# Mutational analysis of a minibinder against a NO VEIN C-terminal domain-containing protein

The target was the Protein NO VEIN C-terminal domain-containing protein from Micrococcaceae.

Target sequence: MDTATRLAIENAAQDRLMRYYRERSWMVTDTRLNRPYDAVAVRGTEEIYLEAKGTQSAGRSVILTRNEVDHARRHPGQCRIGVWSGMRLIDGVVDSEAGTFRVIDLEPDDRDLRPRDYDWTIPAAPQ

Starting binder sequence: QKEKLEKILKRLFLILEIIFFLEISVQEEAKKSGNFEELQKVNDFLSEINNIVKKMVERIIEKLQ

Modelled complex:
């Protein structure tokens, strides 16, 4: 998948999630450039953190970084994830009518997580 | 000139940063005052401006390719 297609999918998923909450009376700000979460939404005294995931696949699973999992665990009940699966492009433009969009509480459970990679600390060289 | 376009880009990123802090300030004022209806309109307008500036940045970066 080329860079332009990836960005189009990511931006469309972000915009859709933000609109979802704005239509439900939340004040939403895009935080992707400034924070480790994709958006923050406020309604009354409630504040929630949003993650947007878009994919052309069926979306049976999504990739979460260690920081995203840790953040969700530090803020139980305050994190949401929007998953737009089955996304499709027509002439480089995301088709708003394709796929399925779900908004889910982001409460990662170790039983549903599978590790992907290891960070290996390089041992100090003997002197 | 390539140098002039790069200078414009730096200023556009400064504008994006200012818009972000304004949006955060509007959110904080809404939480404090409870004046949600009017401040939501302001926040939504700031978000629209942010999107326009982001598109301008993308177009200039593409032209510098």
């Amino acid at each position: 998948m080329d860079t332009a297609t990836r960005l189009a999918i990511e931006n469309a998923a972000q915009d859709r999630l933000m609109r979802y909450y704005r239509e439900r009376s939340w004040m939403v700000t895009d935080t992707r450039l400034n924070r480790p979460y994709d958006a923050v939404a406020v309604r009354g005294t409630e504040e929630i953190y949003l993650e947007a995931k878009g994919t052309q696949s069926a979306g049976r699973s999504v990739i979460l970084t260690r920081n995203e999992v840790d953040h969700a665990r530090r803020h139980p009940g305050q994190c949401r994830i929007g998953v737009w699966s089955g996304m499709r492009l027509i002439d480089g433009v995301v088709d708003s009518e394709a796929g399925t969009f779900r908004v889910i509480d982001l409460e990662p459970d170790d039983r549903d997580l599978r590790p992907r990679d290891y960070d290996w600390t390089i041992p100090a060289a003997p002197q | 000139q390539k140098e002039k376009l790069e200078k414009i880009l730096k200023r556009l990123f400064l504008i994006l940063e200012i818009i972000f802090f304004l949006e955060i300030s509007v959110q904080e004022e809404a939480k404090k005052s409870g004046n949600f209806e009017e401040l939501q309109k302001v926040n939504d307008f700031l978000s629209e401006i942010n999107n326009i500036v982001k598109k301008m940045v993308e177009r200039i970066i593409e032209k510098l390719q």

All structures and the effects of all mutations were inferred from computational predictions, not measured.

## 1. p.Gln27His and p.Phe36Ile

The binder carrying p.Gln27His and p.Phe36Ile ranked lower than the parent sequence, here the starting design. Gln27, in the binder's first helix, had hydrogen-bonded to target Thr29 and the backbone of target Met27. Phe36, in the second helix, had rested against target Val42, Arg43 and Gly44. The variant could not be placed reliably, and this round could not separate the two mutations.

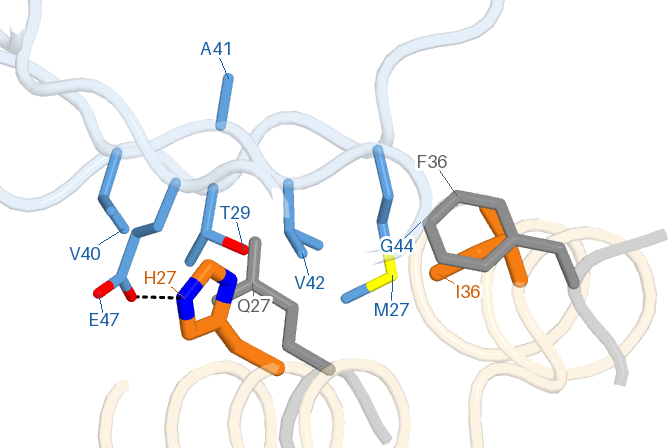
Mutations p.Gln27His and p.Phe36Ile near target Met27, Thr29, Val42 and Gly44, with old side chains in gray, new ones in orange and target residues in blue. Each close-up shows one of several predicted models, with close polar atoms joined by dashes; the text counts only contacts that most of the models share.

## 2. p.Phe20Asp

The predicted effect of p.Phe20Asp was negative. From the first helix, Phe20 had covered target Thr29, Thr31, Asn34 and Arg35, whereas the variant had no dependable binding mode. A short carboxylate probably could not replace the ring's broad surface, even with an arginine nearby.

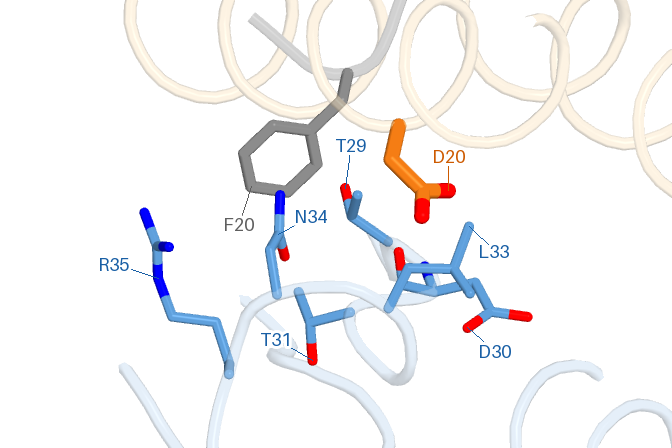
Mutation p.Phe20Asp beside target Thr29, Thr31, Asn34 and Arg35.

## 3. p.Phe36Ile

On its own, p.Phe36Ile also ranked lower. The position of the binder became uncertain, so this mutation could have sufficed for the result of round 1. Isoleucine is hydrophobic but shorter and branched, and may have failed to span target Val42 to Gly44 as the flat ring did.

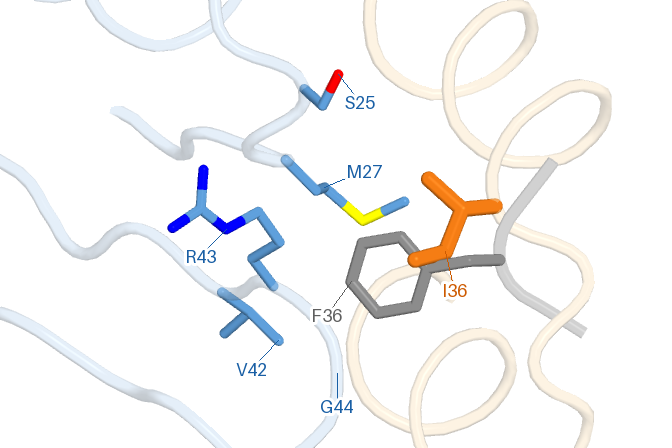
Mutation p.Phe36Ile near target Val42, Arg43 and Gly44.

## 4. p.Glu23Leu and p.Leu39Phe

Combining p.Glu23Leu with p.Leu39Phe had a negative predicted effect. Binder Glu23 had lain against target Thr29, while Leu39, in the second helix, only grazed target Met27. No convincing complex emerged, and either the lost polarity or the added bulk could have been responsible.

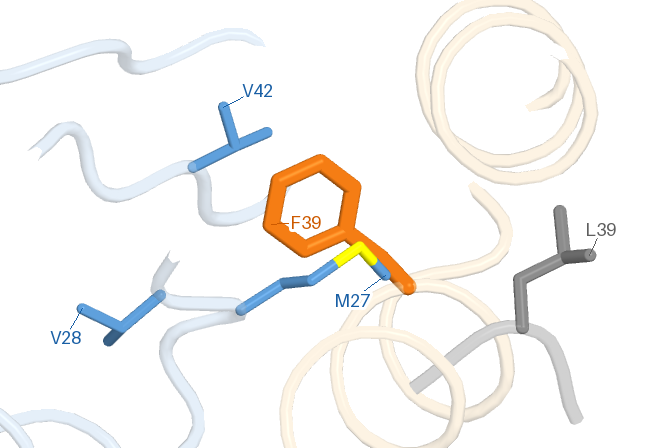
Mutation p.Leu39Phe near target Met27, Val28 and Val42, with the variant superimposed on the earlier design's pose.

## 5. p.Lys31Asp

With p.Lys31Asp, the design ranked lower and lacked a well-defined orientation. Lys31, in the first helix, had leaned on target Val42 and formed a salt bridge with target Glu47. Aspartate probably sacrificed both and added repulsion, since binder Glu28 already lay near Glu47.

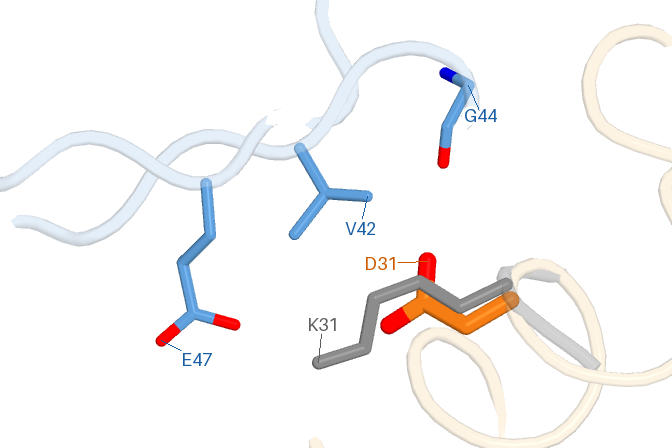
Mutation p.Lys31Asp near target Val42 and Glu47, with the variant superimposed on the earlier design's pose.

## 6. p.Glu23Gln

Mutation p.Glu23Gln had a strongly positive predicted effect, and the variant became the parent sequence. Gln23, in the first helix, met target Thr29 just as glutamate had, so no new contact explained the gain. An amide of similar size may have been cheaper than a carboxylate to shield from water against this strand.

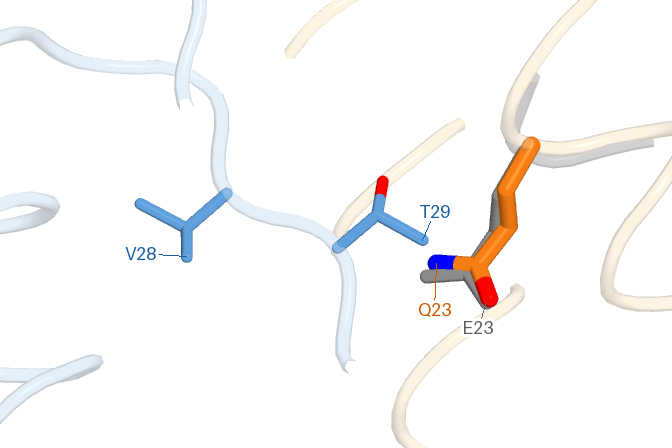
Mutation p.Glu23Gln beside target Val28 and Thr29.

## 7. p.Glu58Asp

The ranking was essentially unchanged by p.Glu58Asp, and Glu58 was retained. Late in the second helix, this glutamate had only brushed target Asn11, and the shorter aspartate made no consistent contact. There was apparently little to lose at this stage.

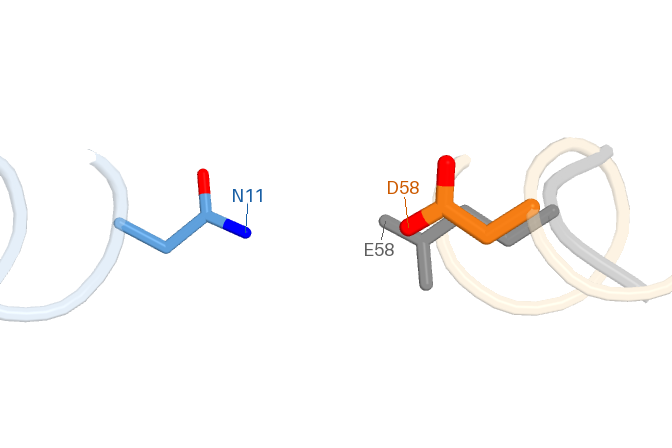
Mutation p.Glu58Asp near target Asn11.

## 8. p.Phe36Tyr

The p.Phe36Tyr variant ranked far lower than the parent sequence. Binder Phe36 had been touching target Met27 as well as Val42, Arg43 and Gly44, but with tyrosine the complex was no longer predicted with confidence. The added hydroxyl may have been hard to accommodate on this partly nonpolar patch.

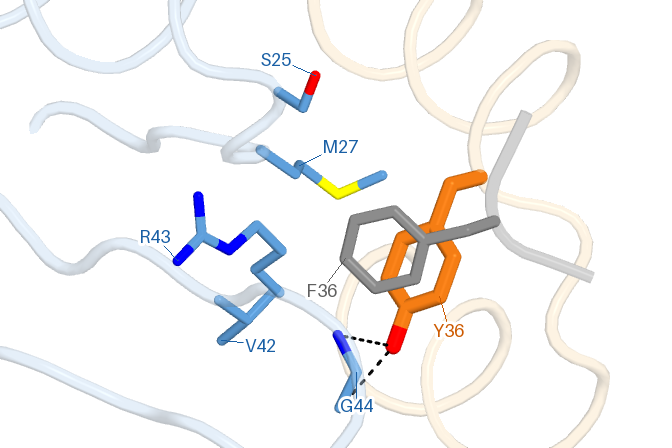
Mutation p.Phe36Tyr near target Met27, Val42, Arg43 and Gly44.

## 9. p.Asn50His and p.Asn51Arg

Together, p.Asn50His and p.Asn51Arg ranked higher, and both were carried forward. Neither asparagine, in the second helix, had engaged the target consistently. His50 now rested on target Asp30, and Arg51 just reached target Asp15. Binder Glu58 gained contact with target Leu7 and a hydrogen bond to target Asn11, although binder Lys54 lost its salt bridge with Asp30. Larger, more basic side chains plausibly suited this acidic surface, but neither mutation could be credited alone.

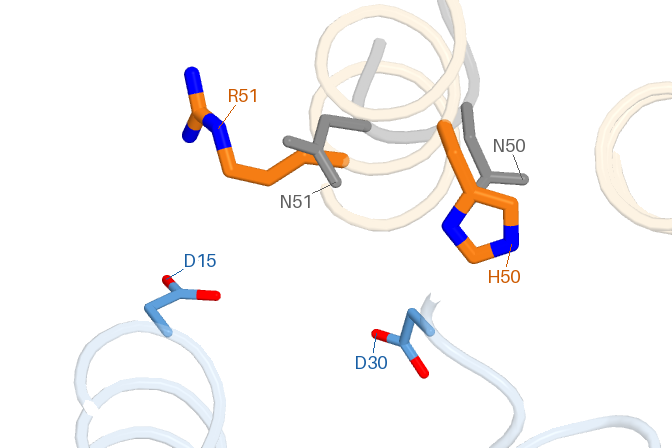
Mutations p.Asn50His and p.Asn51Arg near target Asp15 and Asp30.

## 10. p.Phe36Tyr

In the new parent sequence, the predicted effect of p.Phe36Tyr was again negative, though less severe. Tyr36 stayed against target Arg43 and Gly44 and hydrogen-bonded to the Gly44 backbone, but lost phenylalanine's contact with target Val42. The polar bond apparently did not repay the lost hydrophobic packing.

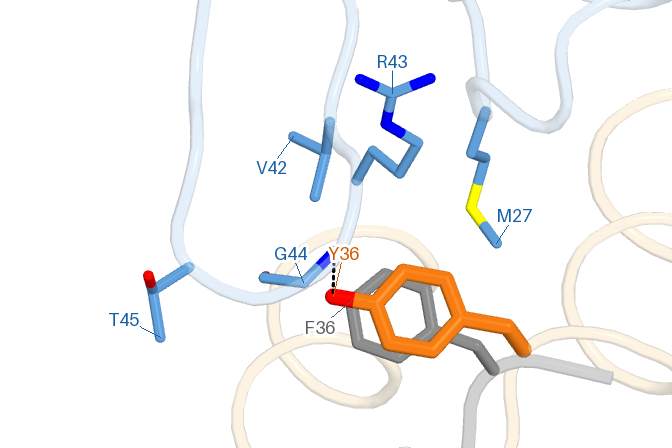
Mutation p.Phe36Tyr beside target Val42, Arg43 and Gly44.

## 11. p.Gln27Met and p.Phe36Trp

The pair p.Gln27Met and p.Phe36Trp ranked about level with the parent sequence and was not kept. The binder's new methionine gave up glutamine's hydrogen bonds but nestled against target Met27, Val40 and Val42. Trp36 retained target Val42 and Gly44, exchanging Arg43 for target Met27. That methionine also gained contact with binder Val26 and lost it with binder Ala30. In this combination, a larger aromatic residue that still covered Val42 appeared acceptable.

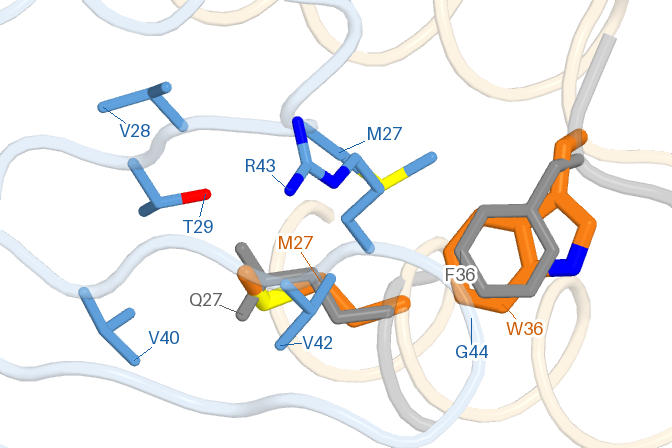
Mutations p.Gln27Met and p.Phe36Trp near target Met27, Val40, Val42 and Gly44.

## 12. p.Gln23Asp

Introducing p.Gln23Asp lowered the ranking. Asp23 kept glutamine's contact with target Thr29 and added a hydrogen bond to it, while binder Gln40 reached target Met27. These gains did not explain the decline. Together with round 6, it suggested that negative charge was unfavorable here.

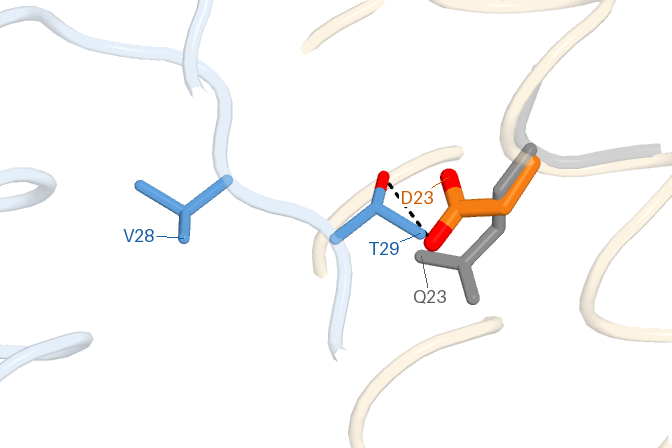
Mutation p.Gln23Asp beside target Val28 and Thr29.

## 13. p.Gln27Met

Alone, p.Gln27Met had a neutral predicted effect, so glutamine remained. Binder Gln27 had hydrogen-bonded to target Thr29 and the backbones of target Met27 and Val40. Methionine instead lay across those residues and target Ala41 and Val42, while binder Lys31 lost its contact with Val42. Broader nonpolar packing seemed to offset the missing hydrogen bonds.

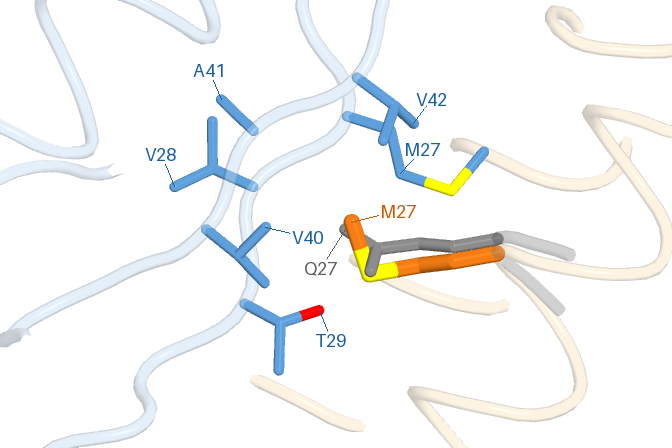
Mutation p.Gln27Met against target Met27, Thr29, Val40, Ala41 and Val42.

## 14. p.Ala30Ile and p.Glu58Phe

The design with p.Ala30Ile and p.Glu58Phe ranked far lower. Ala30, in the first helix, had sat against target Met27, and binder Glu58 had touched target Leu7 and hydrogen-bonded to target Asn11. The variant could not be positioned with any certainty. Crowding at position 30 and loss of the polar group at 58 were both plausible causes.

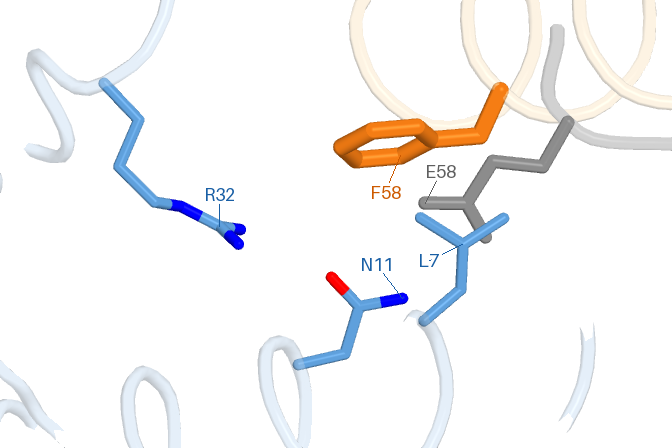
Mutation p.Glu58Phe near target Leu7, Asn11 and Arg32.

## 15. p.Phe36Leu

A strongly negative effect was predicted for p.Phe36Leu. Binder Phe36 had spanned target Val42, Arg43 and Gly44, whereas leucine maintained no contact with the target. As with isoleucine, hydrophobicity alone seemed insufficient without the reach and flat face of a ring.

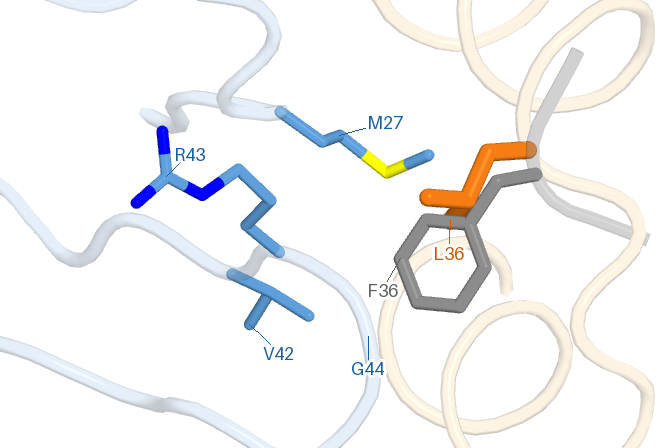
Mutation p.Phe36Leu near target Val42, Arg43 and Gly44.

## 16. p.Val26Ala

The p.Val26Ala variant ranked higher and became the parent sequence. In the first helix, valine and alanine alike only skimmed target Met27, but binder Gln40 now settled against that residue. The smaller side chain may have allowed a closer fit, and alanine's greater helix propensity could also have helped.

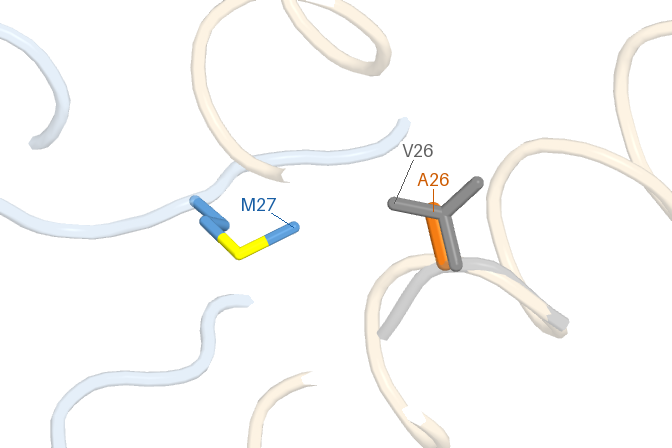
Mutation p.Val26Ala beside target Met27.

## 17. p.Phe20Tyr and p.Arg51Phe

For p.Phe20Tyr with p.Arg51Phe, the predicted effect was strongly negative. Tyr20 stayed against target Thr31 and Asn34 but replaced packing on Arg35 with a hydrogen bond. Phe51, like arginine, made only marginal contact with target Asp15, which gained a salt bridge from binder Lys54. Binder Asn43 and Ser47 lost their hydrogen bonds to the backbone of target Val28, and binder Glu58 left target Leu7. These losses suggested a shift of the second helix, attributable to neither mutation individually.

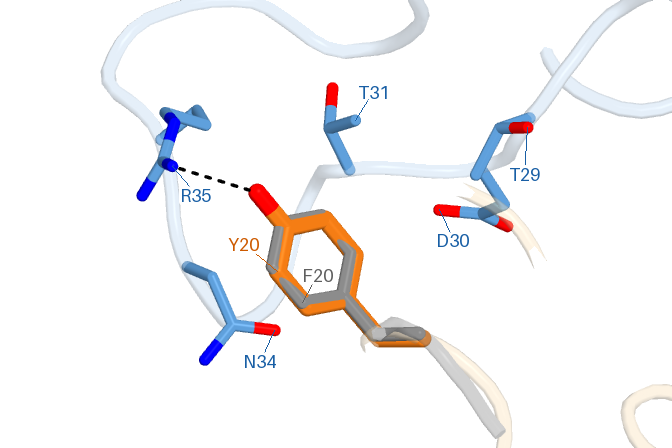
Mutation p.Phe20Tyr near target Thr31, Asn34 and Arg35.

## 18. p.Gln65Ser

Mutation p.Gln65Ser left the ranking much the same and was not adopted. Neither side chain at the binder's C-terminus engaged the target persistently, which probably explained the indifference.

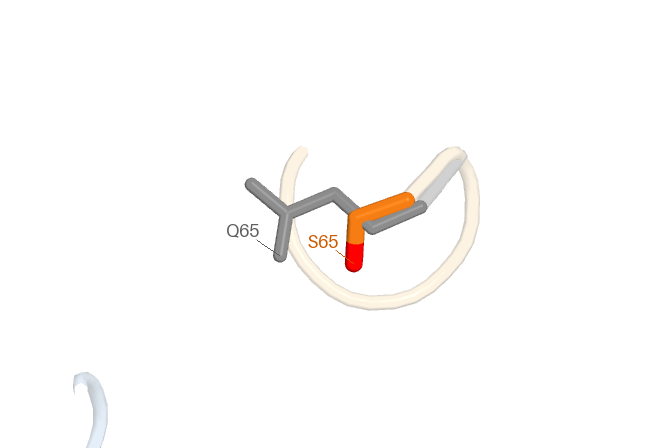
Mutation p.Gln65Ser, with no target residue close enough to be drawn.

## 19. p.Leu16Gly

With p.Leu16Gly, the design ranked far lower. Leu16, in the first helix, had made a hydrophobic contact with Leu33 in a target loop, and the variant had no reliable placement. Glycine removed that side chain and may also have destabilized the helix.

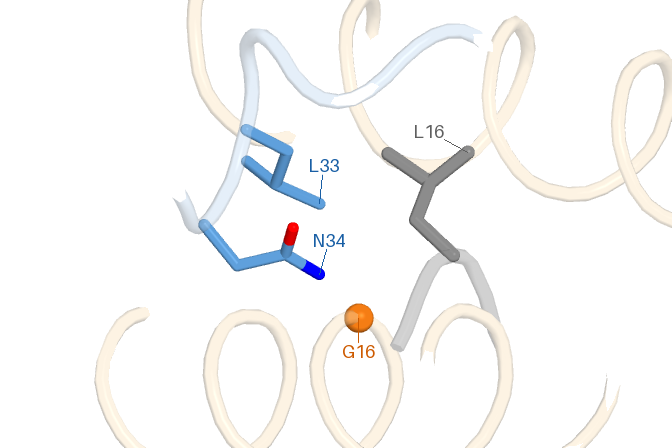
Mutation p.Leu16Gly near target Leu33 and Asn34.

## The final design and what the predictions favored

The best design was that of round 16, carrying p.Glu23Gln, p.Val26Ala, p.Asn50His and p.Asn51Arg. It ranked far higher than the starting design, and its interface was predicted with confidence.

Final binder sequence: QKEKLEKILKRLFLILEIIFFLQISAQEEAKKSGNFEELQKVNDFLSEIHRIVKKMVERIIEKLQ

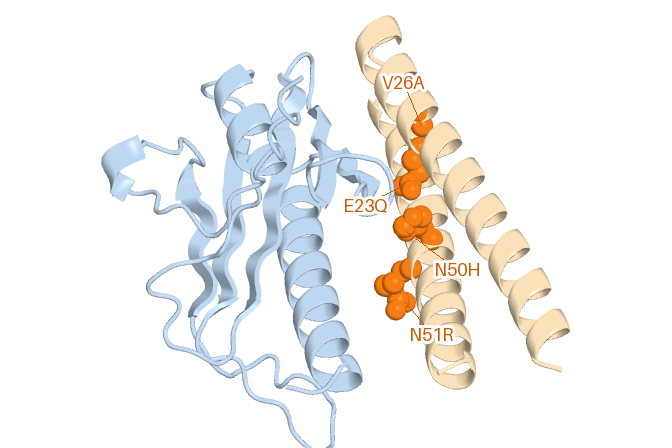
The final complex, with the target in pale blue, the binder in pale orange and side chains that differ from the start as orange spheres.

The predictions favored hydrophobic anchors on the binder: Leu16 against target Leu33, Phe20 against target Thr31, Asn34 and Arg35, and Phe36 over target Met27 and Val42 to Gly44. Position 36 appeared to need an aromatic ring covering Val42, with tryptophan tolerated in its only tested combination.

Along the target's strands, they favored neutral glutamine at binder position 23, small alanine at 26, either glutamine or methionine at 27, and lysine at 31 facing target Glu47. In the second helix, His50 and Arg51 were favored as a pair near target Asp30 and Asp15. Binder Asn43 and Ser47 bonded to the target's Val28 backbone, and binder Glu58 to target Asn11, although the value of these bonds was not isolated.

The changes to avoid were acidic residues at binder positions 20, 23 and 31, glycine at 16, and isoleucine, leucine or tyrosine at 36. An added hydrogen bond was not enough to improve the prediction when it came with unfavorable charge or lost packing.